Fitting a minibinder to a tyrosine-type recombinase

How can a small protein grip a surface where aromatic rings lie among threonine hydroxyls and positively charged side chains? It must cover the nonpolar patches while finding partners for the polar groups it takes away from water. The target here is a tyrosine-type recombinase/integrase from Chloroflexales, and the binder has 73 residues. All structures and binding changes below are a model's predictions, not observations.

Target: MPTTISTLLNEYILTLRHKGRTAATIKAYACDLRAAAEAFPQDISAIPRAALEAWLAEVPTASTQARKLASLRTFFAWCLARELITGDPTLGLEARSATRRLPRPVKGDGDRSILDAAIAGYPTVAYRLMFTLLREAGMRVGEVLALNVGDVNLAPGQEGLHVRDPKNRVERVVILGPNSTEQSMRLLRRHLKALGPDMPPTHPLFCSNRKTRVRYTTVVWHWNKLCAGAGLRDPDGTPRYTIHQLRHTAATELLEAGHQIETVQRRLGHRDIRTTMGYAEVSDAAVRAALEGGPRRS

Starting binder: MTEIQKEVFNAIIKQFRAMDLTGEYDLSSLIMPNPEEISEDEFEDISEILDNIYDMFKNGEFEEADEYIAKYQ

Each variant is built on, and compared with, the best design so far, called the incumbent. Mutations always belong to the binder.

What does Ile31Val do in the binder's loop? It is predicted to stabilize the complex. Isoleucine rests against target Thr238, while valine, one carbon smaller, meets Pro239 as well, perhaps because it nests more closely against that target loop. This variant becomes the incumbent.

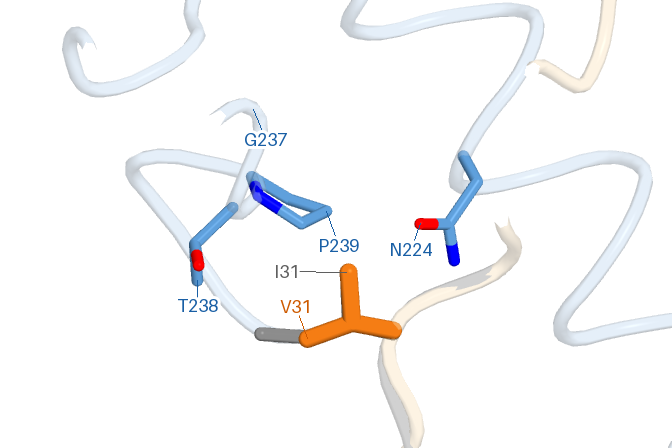
Ile31Val near target Thr238 and Pro239, with the old side chain gray, the new one orange and target residues blue. Throughout, dashed lines are the polar contacts of just the one model drawn; some don't hold up in repeat predictions, and the text doesn't count them.

How does Leu21Glu/Leu50Ile, in helices 1 and 2, compare? It underperforms in silico and is dropped. Binder Leu21 lies against target Thr25 and Ala28, whereas glutamate finds no lasting partner. Binder Ile50 gains contact with target Thr217, but binder Asp20 loses its hydrogen bond to target Thr25. Either mutation could be responsible.

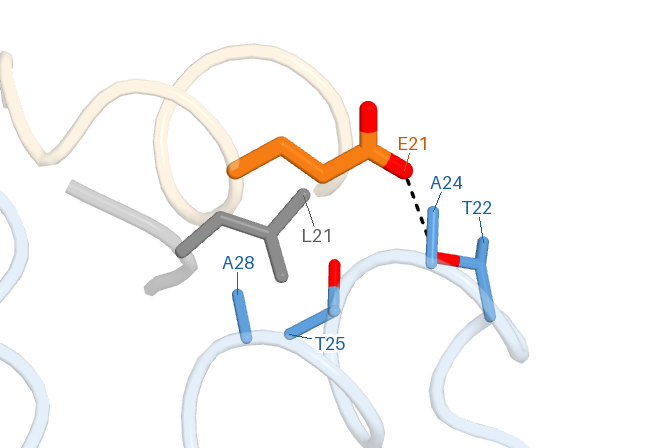
Leu21Glu beside target Thr25 and Ala28.

What follows from Glu40Asp/Glu48Ala in helix 2? The result is a predicted loss, so the incumbent stays. Binder Glu40 touches target Trp221 and hydrogen-bonds to His222; the shorter aspartate pairs with target Lys225 instead. Alanine at 48 still touches target Arg215 but cannot form the old salt bridge. The binder also shifts, further blurring the cause.

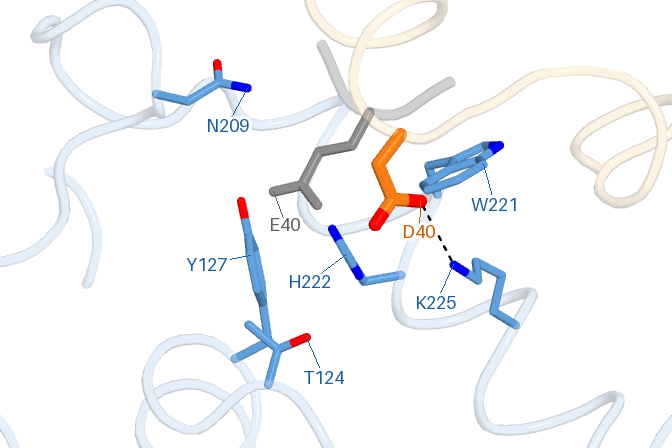
Glu40Asp with target Trp221, His222 and Lys225.

How does Glu48Arg/Glu63Gln, in helices 2 and 3, fare? It is less likely to bind, by the model, and is set aside. Arginine replaces the salt bridge to target Arg215 with a meeting of like charges, a plausible penalty. Binder position 63 only grazes the target near Gly20 in either form, though its effect is not isolated.

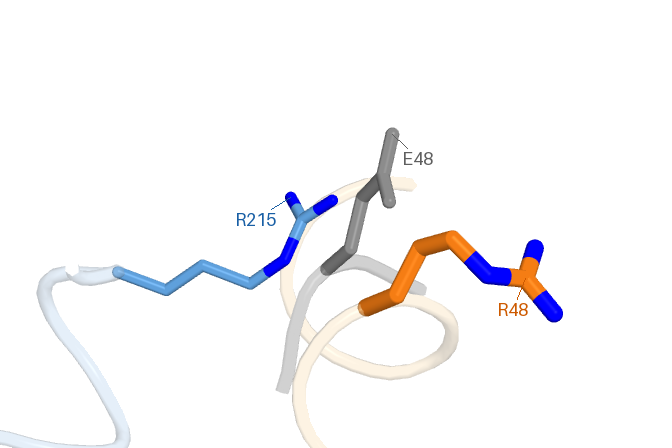
Glu48Arg next to target Arg215.

What about Thr22Glu/Asp51Glu, in helices 1 and 2? Predicted binding is essentially unchanged, and the incumbent remains. Binder Glu22 turns a glancing contact with target Arg67 into a backbone hydrogen bond. Binder Glu51 keeps aspartate's hydrogen bonds to target Tyr216 and Thr217 and also reaches the Thr217 backbone. However, the pose moves and binder Asp20 loses its links to target Arg21 and Thr25, possibly offsetting the additions.

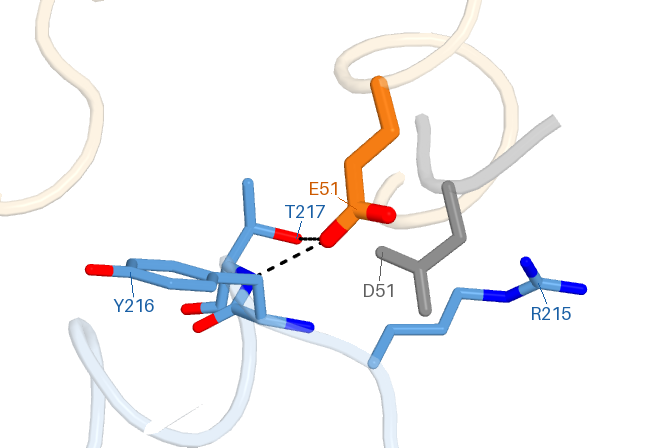
Asp51Glu alongside target Arg215, Tyr216 and Thr217.

What happens with Ser39Phe/Lys58Gln, in the loop and helix 2? This pair is predicted to destabilize the complex greatly and is discarded. Beforehand, binder Ser39 brushes target Trp221, and binder Lys58 sits near the like charge of target Lys167. The variant cannot be placed reliably on the target, so contacts offer no explanation.

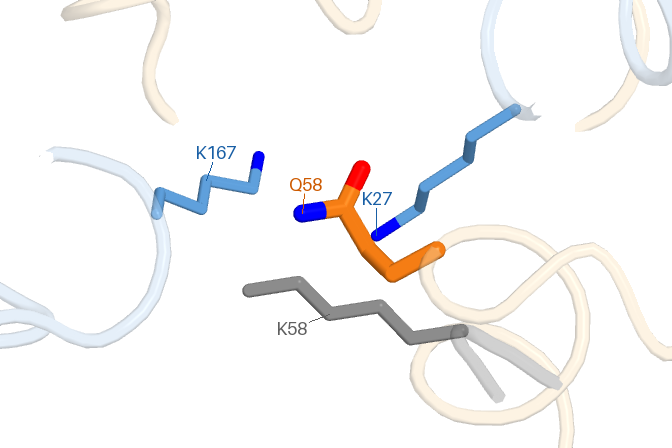
Lys58Gln with target Lys27 and Lys167.

Does Asp45Asn/Phe62Ala, in helices 2 and 3, make a difference? It performs about equally in silico and is not adopted. Asparagine substitutes a hydrogen bond for the salt bridge to target Arg210. Alanine keeps phenylalanine's contact with target Arg21 and adds target Thr22. Neither the charge nor the ring seems essential in this combination.

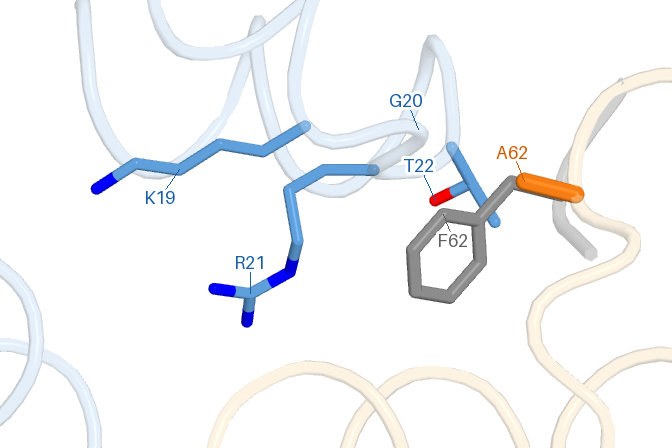
Phe62Ala near target Arg21 and Thr22.

Where does Leu21Glu/Glu48Pro, in helices 1 and 2, lead? It brings a predicted gain, and both mutations join the incumbent. Binder residue 21 leaves target Thr25 and Ala28 and merely skims target Ala62 and Ser63. Proline stays against target Arg215 without the salt bridge. These mostly lost contacts do not explain the gain. The pose shifts, and proline, which restricts the backbone, may help reseat helix 2, but neither mutation can be credited alone.

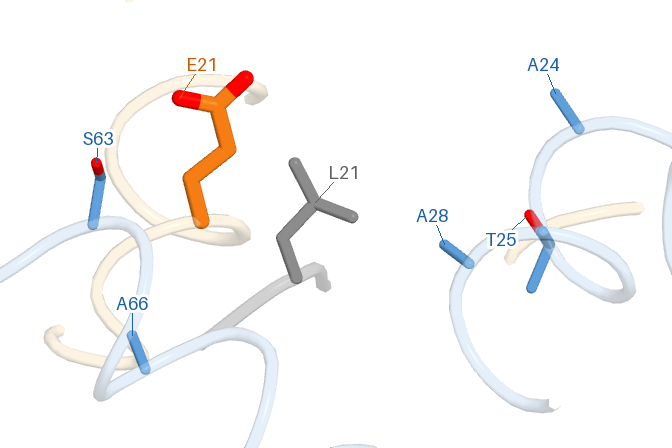
Leu21Glu with target Thr25, Ala28 and Ser63.

What is the effect of Glu21Asp/Phe43Asn, in the same two helices? The variant is expected to be a much weaker binder and is rejected. Binder Phe43 covers target Thr217, Thr218 and Trp221, while the small, polar asparagine reaches only Trp221. Position 21 gives up only faint contacts, so lost nonpolar coverage at 43 is the likelier cause.

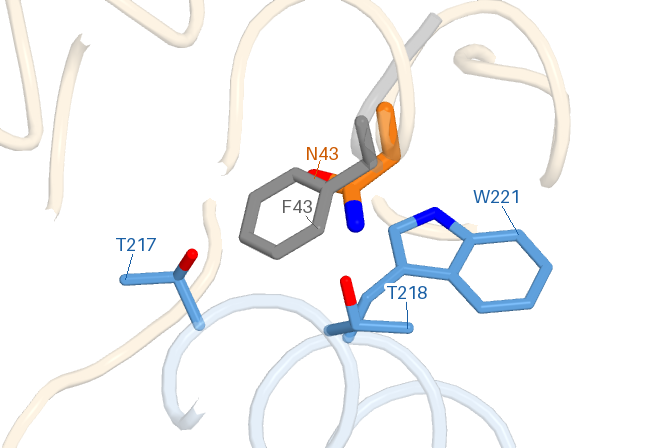
Phe43Asn facing target Thr217, Thr218 and Trp221.

And Phe43Tyr/Leu50Phe, both in helix 2? It underperforms in silico, leaving the incumbent in place. Tyrosine retains the ring's contacts and adds hydrogen bonds to target Thr217, which residue 50 still only grazes. Meanwhile, binder Glu40, Glu44 and Ser47 lose hydrogen bonds to target His222, Asn209 and Thr217, respectively. New bonds at one position can evidently accompany losses along the helix.

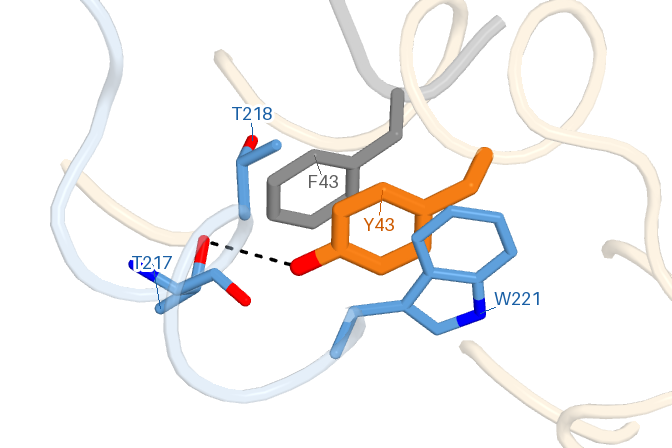
Phe43Tyr beside target Thr217, Thr218 and Trp221.

What comes of Glu40Ile/Asp51His, also in helix 2? A large predicted loss follows, and neither mutation is kept. Isoleucine touches target Trp221 but cannot hydrogen-bond to His222. Histidine still bonds to target Thr217 but loses aspartate's bond to the Tyr216 backbone. Both carboxylates may serve as polar anchors, though their shares cannot be separated.

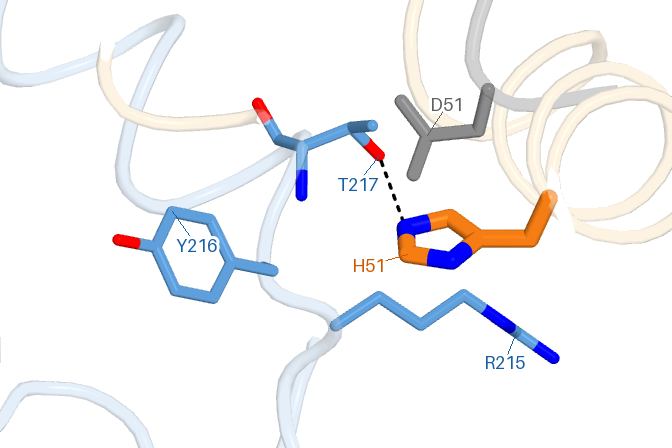
Asp51His near target Arg215, Tyr216 and Thr217.

What does Leu50Ile do by itself? It is predicted to destabilize the complex, so leucine stays. Either side chain scarcely reaches target Thr217, yet binder Glu40, Glu44 and Ser47 again lose hydrogen bonds. The same losses accompany phenylalanine here, suggesting that leucine's shape helps position helix 2. Isoleucine may therefore also have burdened the earlier Leu21Glu/Leu50Ile pair.

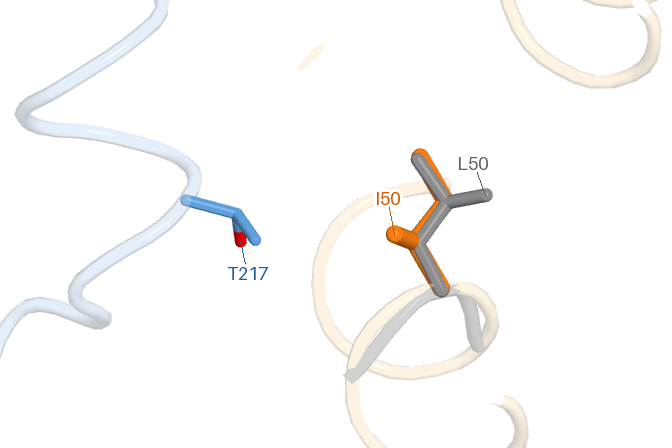
Leu50Ile next to target Thr217.

How does Leu30Ile/Phe43Tyr, in the loop and helix 2, turn out? By the model, it is far less likely to bind, and the incumbent holds. Binder residue 30 keeps its backbone hydrogen bond to target Asn224. Tyrosine again bonds to target Thr217, while binder Asp51 loses its bonds to the backbone of target Tyr216 and Thr217. The hydroxyl may compete with Asp51, although Ile30 could also contribute.

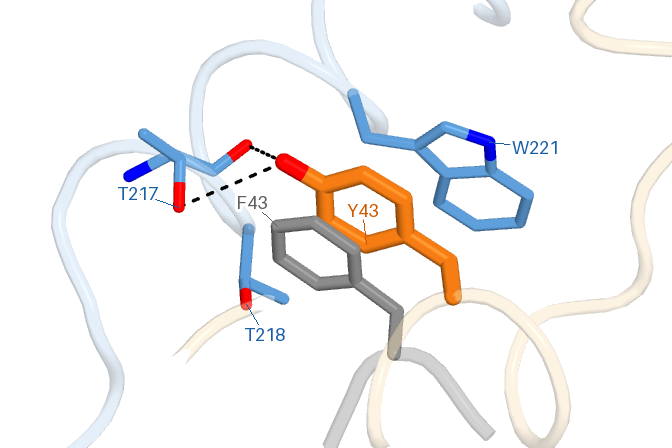
Phe43Tyr with target Thr217, Thr218 and Trp221.

What results from Phe43Met/Phe62Leu, in helices 2 and 3? It is expected to be a stronger binder and becomes the incumbent. Methionine keeps contact with target Thr217 and Trp221 but leaves Thr218, while residue 62 has no persistent target contact before or after. In the binder's loop, Pro35 now meets target Trp221, and Pro33 gains a backbone hydrogen bond to target Arg233. A flexible nonpolar chain at 43 may let the loop settle, but Leu62 could act indirectly.

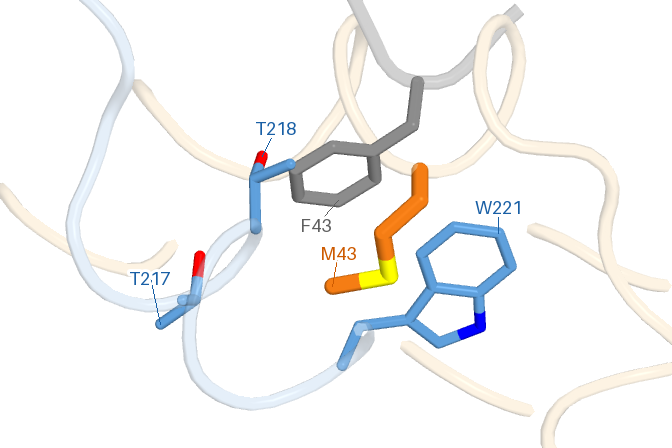
Phe43Met against target Thr217, Thr218 and Trp221.

The best design overall carries Leu21Glu/Ile31Val/Phe43Met/Glu48Pro/Phe62Leu and far outperforms the starting binder in silico.

Final binder: MTEIQKEVFNAIIKQFRAMDETGEYDLSSLVMPNPEEISEDEMEDISPILDNIYDMFKNGELEEADEYIAKYQ

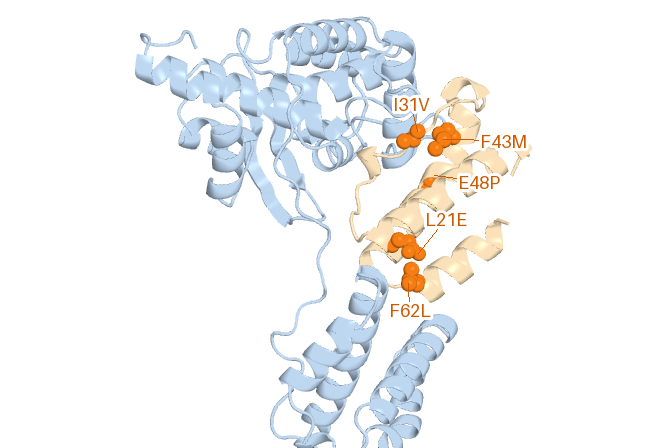
The whole final complex, with the target pale blue, the binder pale orange and side chains that differ from the start as orange spheres.

The predictions favor an interface carried by the binder's loop and helix 2. In the loop, valine at 31 suits target Thr238 and Pro239, while nonpolar Met32, Pro35 and Ile38 gather around target Trp221. Binder position 43 appears to need a sizeable nonpolar side chain such as methionine. Around it, the model favors glutamate at 40 for target His222, a carboxylate at 51 for the backbone of target Tyr216 and Thr217, and leucine at 50. Proline at 48 is favored alongside Glu21, so a salt bridge from 48 to target Arg215 appears dispensable. The predictions argue against isoleucine at 50 and, less certainly because the mutations come paired, against asparagine or tyrosine at 43, arginine at 48, phenylalanine at 39 or 50, and removing the acids at 40 and 51.